Substitutions in a nanobody against an OmpR/PhoB-type domain

The target, an OmpR/PhoB-type domain-containing protein from the Terrabacteria group, possibly just one domain of it: MYGNEGKIPLTPTEFKLLLTLAAKPGVVYSRLQLLETLEDGILNDERTVDAHISRIRKKIEDDPSDPVYIQTVYGFGYRFGDRL

The starting nanobody, or binder: QVQLVESGGGLAQAGGSLRLSCAASGRSLSTYIMAWFRQPPGKEREFVAAGTFDDGVLYYADSVKGRFTISRDNAKNTVYLQMNSLKPEDTAVYYCAALNLKKASGGEELYYWGQGTQVTVSS

Modelled complex:
């Protein structure tokens, strides 16, 4: 992953999830759809799609509570945002 | 502001090789994540490979690991996808993408996409 200010330190799982969303900007993916893209399709109590999204946001968003890259579509899932 | 142009696609036989190029213009993409995606016929676009070339971090989809290699020529501001041991299931339109995951400033785009290049692998 990345190790300085110009680089983002994403884990391989975080990369895969981010790239899945970025492949089709604006398309809403359900948690189940995103889970299916991870090779570990069975989650234990310590890992969820929501937890991965939260960690990615902390790494790439200026304000994780008002994200512009990975957006929540409440009741439906997540999408990769446009350049608003 | 940034344009990506893919080339090098075409027809290959199973077991053969192709090298795709993605030439970037407008600015250096050294801080961007550079990636290849593909859209097989009748299927959704899927991730193939990605990397940052400042520190050499590379990531591949399991389906292409060991067969495909992403690389960069700094002098030409060009990213490559070397595709070896091609299989019919590698048939797809291949897209180059640049993802700007640093905070946008002055109207910069979050990502840029190329137009795609067709790769067809016959059995």
């Amino acid at each position: 992953m990345y190790g300085n200010e110009g680089k983002i330190p994403l884990t391989p799982t975080e990369f895969k999830l981010l790239l899945t969303l970025a492949a089709k900007p604006g398309v809403v993916y359900s948690r189940l759809q995103l889970l299916e893209t991870l090779e570990d399709g069975i989650l234990n109590d310590e890992r969820t799609v929501d937890a991965h999204i939260s960690r990615i946001r902390k790494k790439i968003e200026d304000d994780p509570s008002d994200p512009v890259y990975i957006q929540t579509v409440y009741g439906f899932g997540y999408r990769f945002g446009d350049r608003l | 502001q940034v344009q990506l142009v893919e080339s090098g696609g075409g027809l290959a036989q199973a077991g053969g090789s192709l090298r795709l190029s993605c030439a970037a213009s407008g600015r250096s993409l050294s801080t961007y994540i550079m990636a290849w995606f593909r859209q097989p016929p009748g299927k959704e676009r899927e991730f193939v490979a990605a990397g940052t070339f400042d520190d050499g971090v590379l990531y591949y989809a399991d389906s292409v690991k060991g067969r495909f290699t992403i690389s960069r020529d700094n002098a030409k501001n060009t990213v490559y996808l070397q595709m070896n041991s091609l299989k019919p299931e590698d048939t797809a339109v291949y897209y180059c993408a640049a993802l700007n995951l640093k905070k946008a400033s002055g109207g910069e785009e979050l990502y840029y996409w190329g137009q795609g290049t067709q790769v067809t692998v016959s059995s």

The site spanned the target's helix from P12 to A23, helical K58 to I60, strand residues Q71 and F80, and loops including I8, L10 and Y69. Both chains are numbered sequentially, without an antibody scheme. Every structure and outcome here was computed, not measured. The model could not place the starting nanobody on the target with confidence.

Candidate 1 changed N to I at position 100 and L to M at position 101, in CDR3. By the model's reckoning, it bound about as well as the start, which remained the best design so far. Neither had a dependable pose from which to read contacts.

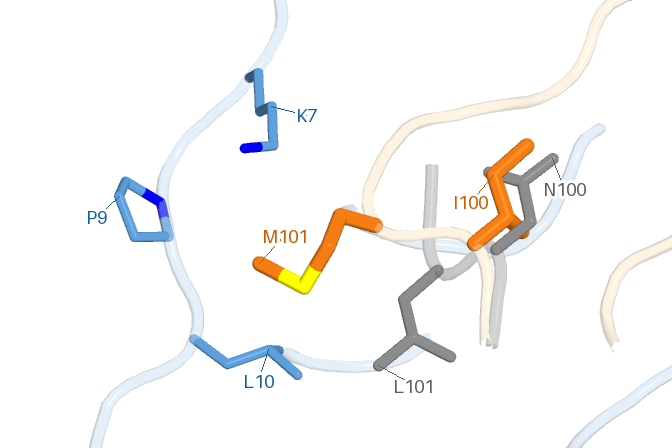
N to I at 100 and L to M at 101 near target K7, P9 and L10, with the old binder laid onto the new pose (old side chains gray, new orange, target blue). In every panel, a dashed line is a polar contact in that particular model; the discussion ignores those that don't recur across predictions.

Candidate 2 changed K to P at position 103, in CDR3. Predicted binding stayed about level, and the substitution was dropped. Proline removed a charge and restricted the backbone, but the pose remained uncertain.

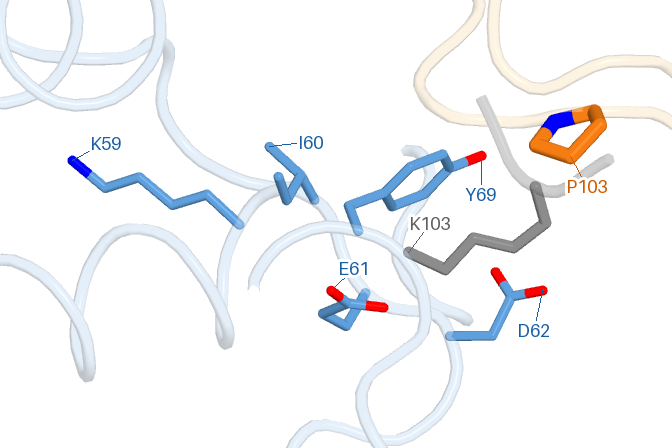
K to P at 103, with target K59 to D62 and Y69.

Candidate 3 changed I to S at position 33, in CDR1, and K to N at position 103. It was predicted to lose affinity and was discarded. Both new side chains were small and polar, but without a reliable pose the loss had no structural explanation.

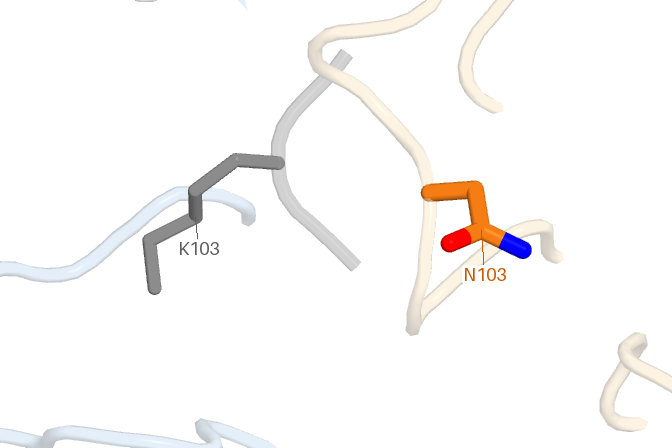
K to N at 103, with the old binder laid onto the new pose and no target residue close enough to draw.

Candidate 4 changed T to R at position 31, in CDR1, and E to D at position 109, in CDR3. It showed essentially unchanged binding in the model and was set aside. Adding a positive charge and shortening an acidic side chain left the placement unresolved.

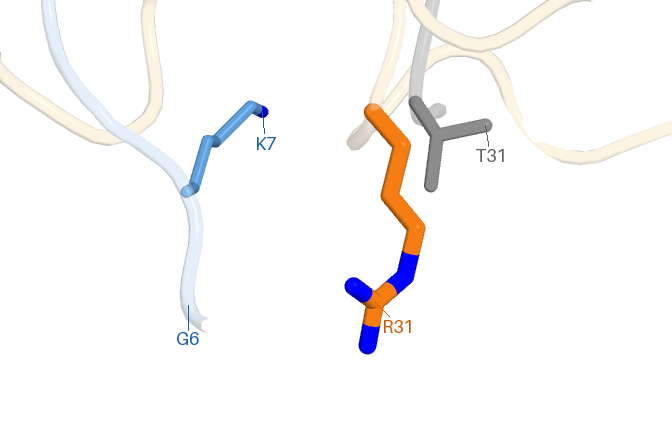
T to R at 31, with target G6 and K7.

Candidate 5 changed L to F at position 99, in CDR3. The model judged it about as good a binder as the start, which was retained. One hydrophobic side chain replaced another, with no trustworthy contacts to compare.

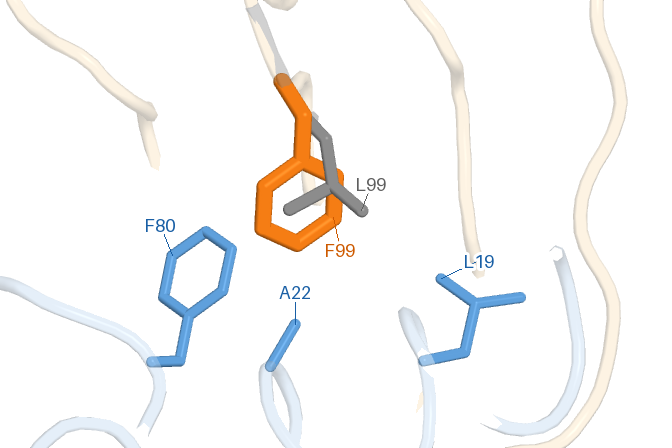
L to F at 99, with target L19, A22 and F80.

Candidate 6 changed D to M at position 55, in CDR2, and K to L at position 103. Computed binding held roughly steady, and neither was kept. Trading two charges for hydrophobic groups did not settle the pose.

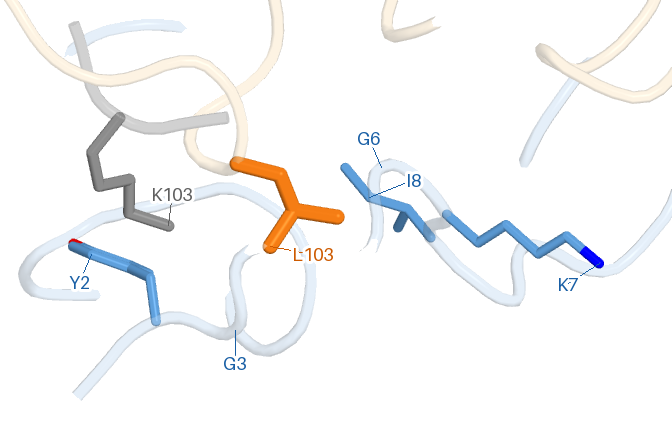
K to L at 103 near target Y2, K7 and I8, with the old binder laid onto the new pose.

Candidate 7 changed T to N at position 52, in CDR2. It was expected to keep about the same affinity, so the start still stood. The position stayed polar and the binding mode stayed unclear.

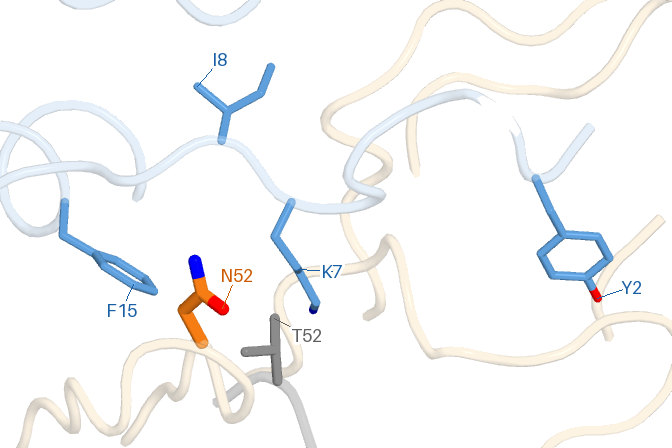
T to N at 52, with target Y2, K7, I8 and F15.

Candidate 8 changed L to A at position 58, in CDR2, plus G to R at position 106 and Y to W at position 111, in CDR3. It showed improved predicted binding and became the best design so far. A credible pose now emerged. Binder W111 lay against target A22 and hydrogen-bonded to its backbone, a pairing suited to tryptophan's broad ring and NH donor. Binder R106 only grazed target L84, and A58 made no consistent contact. W111 offered the most visible explanation, but no substitution was tested alone.

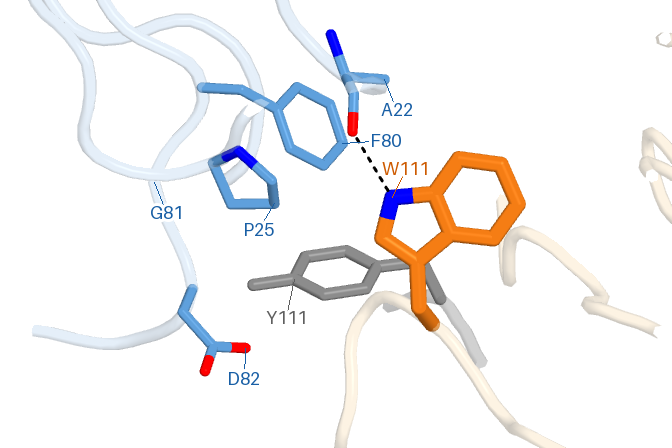
Y to W at 111, with target A22, P25 and F80.

Candidate 9 changed A to V at position 50, in CDR2, plus E to T at position 108 and L to M at position 110, in CDR3. By the model's estimate, it bound more weakly than candidate 8 and was rejected. Binder V50 met target L19 as alanine had, while T108 gave up a faint touch on target R83. M110 kept target Y69 and F80 but exchanged G81 for V68. Elsewhere, binder K103 gained target E61, and binder V57 lost target F15. Losing that hydrophobic contact may have mattered, though the responsible substitution was unclear.

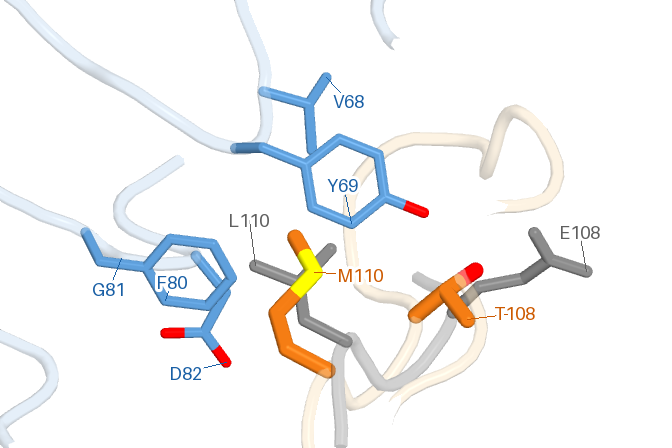
L to M at 110 and E to T at 108, with target V68, Y69, F80 and G81.

Candidate 10 changed V to L at position 57, in CDR2. Predicted binding improved greatly, making this the best design so far. Valine had reached only target F15, whereas leucine, one carbon longer, packed against L10, P12 and F15. Binder I33 also gained target L19. Filling out this nonpolar patch apparently outweighed the loss of binder F53's contact with target I8 and binder E109's salt bridge with target R83.

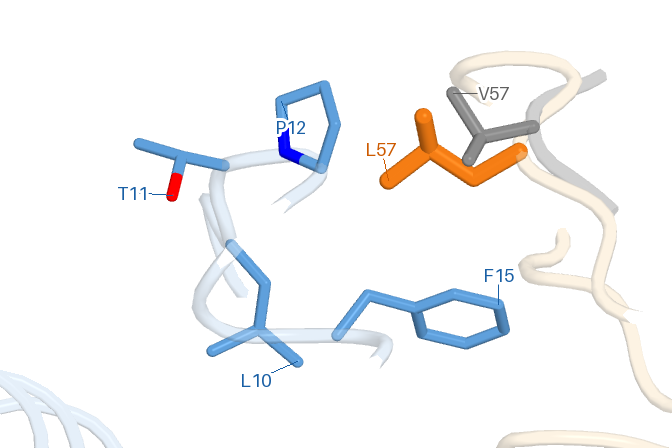
V to L at 57, with target L10, P12 and F15.

Candidate 11 changed A to G at position 50, L to Y at position 99 and L to M at position 110. It was predicted to lose much affinity and was discarded. Binder A50 had rested on target L19, and both leucines on target Y69 and F80. Now the model could no longer place the binder reliably. Removing a methyl group while reshaping both leucines may have undermined two hydrophobic patches at once.

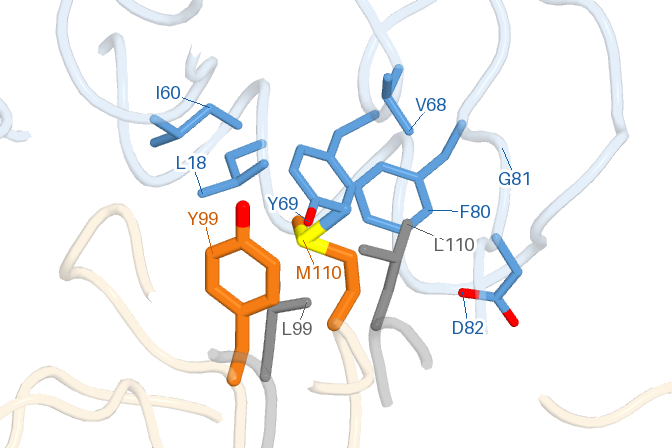
L to Y at 99 and L to M at 110, with target L18, Y69 and F80.

Candidate 12 changed L to G at position 57. It showed sharply reduced binding in the model, so leucine stayed. Glycine, lacking a side chain, held none of the contacts with target L10, P12 and F15, and binder F53's new contact with target K7 did not compensate. The predicted preference for leucine over both valine and glycine suggested that this patch rewarded nonpolar reach.

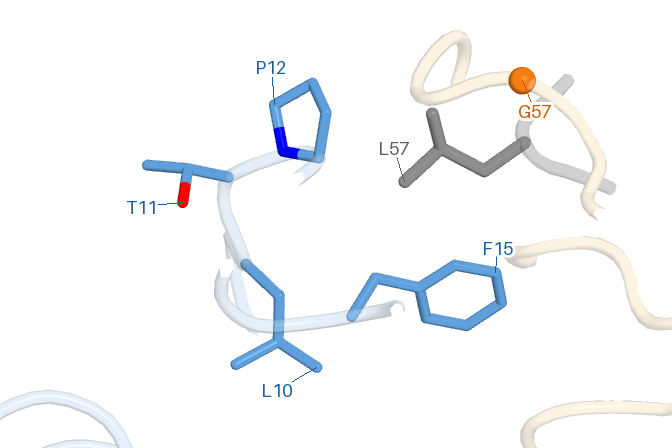
L to G at 57, with target L10, P12 and F15.

Candidate 13 changed S to Y at position 30, in CDR1, plus A to W at position 50 and Y to L at position 59, in CDR2. The model rated it a far weaker binder than candidate 10, and it was dropped. Position 30 traded a hydrogen bond to target G6's backbone for a glancing contact with E5, and L59 kept target K16 and L19 but lost F15. W50 added target A22 and a hydrogen bond to L19's backbone. Despite some gains elsewhere, binder F47 lost target L19, L101 lost target I60, and W111 lost its hydrogen bond to target A22. The bulky W50 may have displaced its neighbours, although its effect was not isolated.

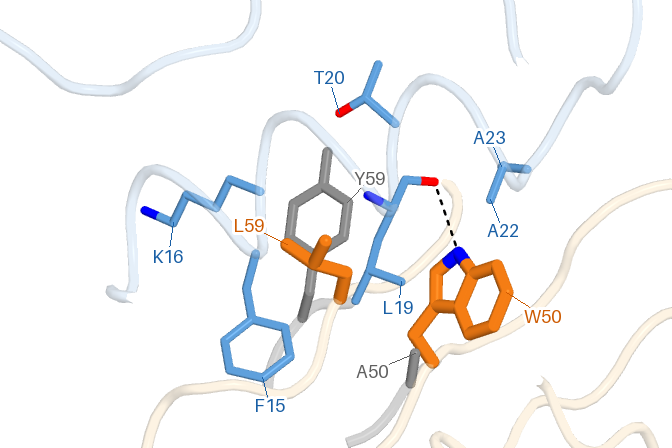
Y to L at 59 and A to W at 50, with target F15, K16, L19 and A22.

Candidate 14 changed I to M at position 33 and L to W at position 110. Computed binding deteriorated steeply, and neither was kept. M33 held target F15 but exchanged L19 for L18. W110 spread beyond target Y69 and F80 to P25, G81 and D82, while binder F47 lost target A23 and L101 lost target I60. A wider footprint at one position may have cost the fit at others.

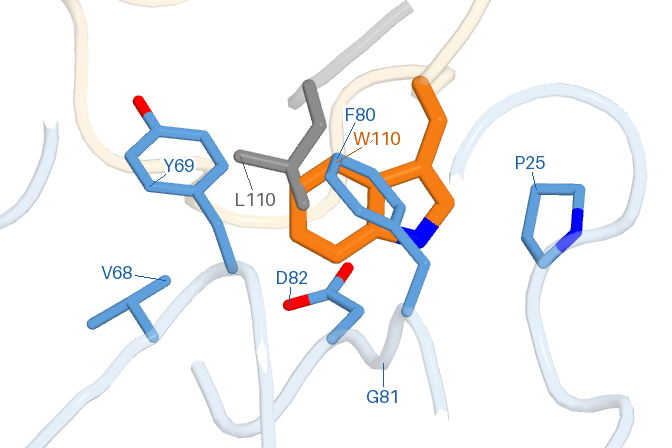
L to W at 110, with target P25, Y69 and F80 to D82.

Candidate 15 changed I to F at position 33 and L to N at position 99. Its expected affinity fell far below that of candidate 10, which stayed in place. Binder I33 had packed against target F15 and L19, and L99 against target Y69 and F80, but the new design had no dependable pose. Crowding by phenylalanine, or polar asparagine facing aromatic rings, could each have contributed.

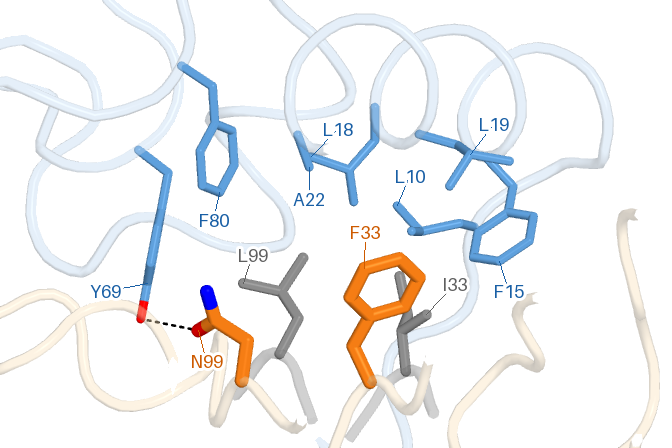
I to F at 33 and L to N at 99, with target F15, L19, Y69 and F80.

Candidate 16 changed N to E at position 100 and K to S at position 103. It showed stronger predicted binding and became the best design so far. Position 100 kept its backbone hydrogen bond to target Y69, and the backbone of S103 formed another where lysine had only brushed that residue. Binder K102 gained packing and a backbone-to-backbone hydrogen bond with target I60, and W111 reached target L19. The pair probably helped CDR3 seat more closely, though their shares could not be separated.

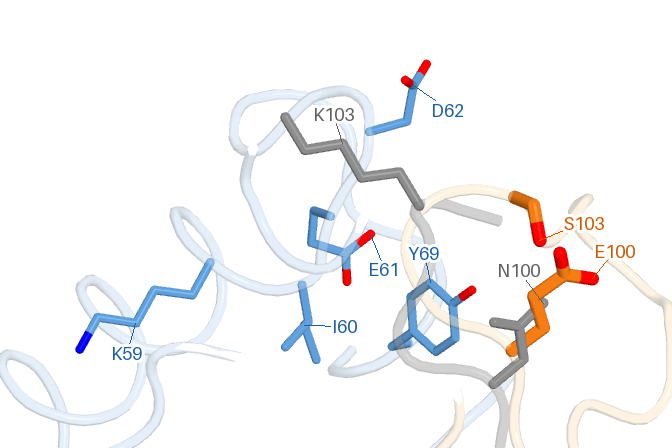
K to S at 103 and N to E at 100, with target K59 to D62 and Y69.

Candidate 16 was the best overall, with a confidently modelled interface and far better predicted binding than the start. It carried L57, A58, E100, S103, R106 and W111.

Its sequence: QVQLVESGGGLAQAGGSLRLSCAASGRSLSTYIMAWFRQPPGKEREFVAAGTFDDGLAYYADSVKGRFTISRDNAKNTVYLQMNSLKPEDTAVYYCAALELKSASRGEELWYWGQGTQVTVSS

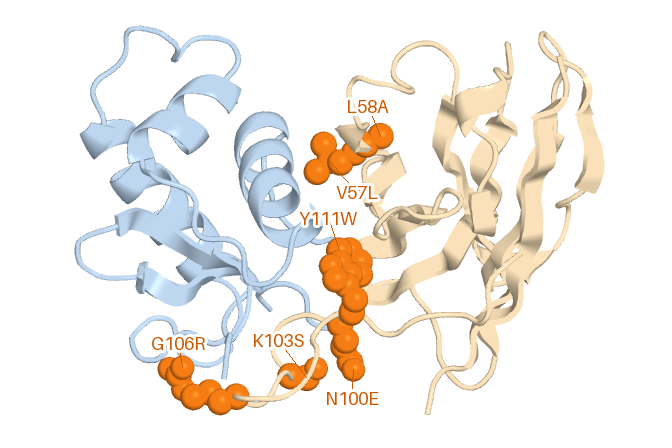
The whole final complex, with the target pale blue, the binder pale orange and side chains that differ from the start as orange spheres.

For this target, the predictions favored nonpolar cover along the helix bearing F15 and L19. The clearest preference was leucine at binder position 57, against target L10, P12 and F15. Binder I33, T52 and Y59 also met F15, while a small A50 and framework F47 met L19, and framework F37 and F47 covered A23. Binder W111 combined packing on L19 and A22 with a hydrogen bond to A22's backbone.

In CDR3, the favored design placed leucines 99 and 110 against target Y69 and F80, and L101 against I8 and I60. The backbone of binder E100, K102, S103 and A104 hydrogen-bonded to target Y69, with K102 also bonding to I60. Binder R106 formed a salt bridge with target D66 and a hydrogen bond to P67's backbone.

The predictions argued most directly against shortening L57. Once a pose was established, they also disfavored every combination that replaced binder I33, A50, Y59, L99 or L110, although none of those substitutions was isolated. Extra bulk that gained local contacts while established ones slipped away was not rewarded.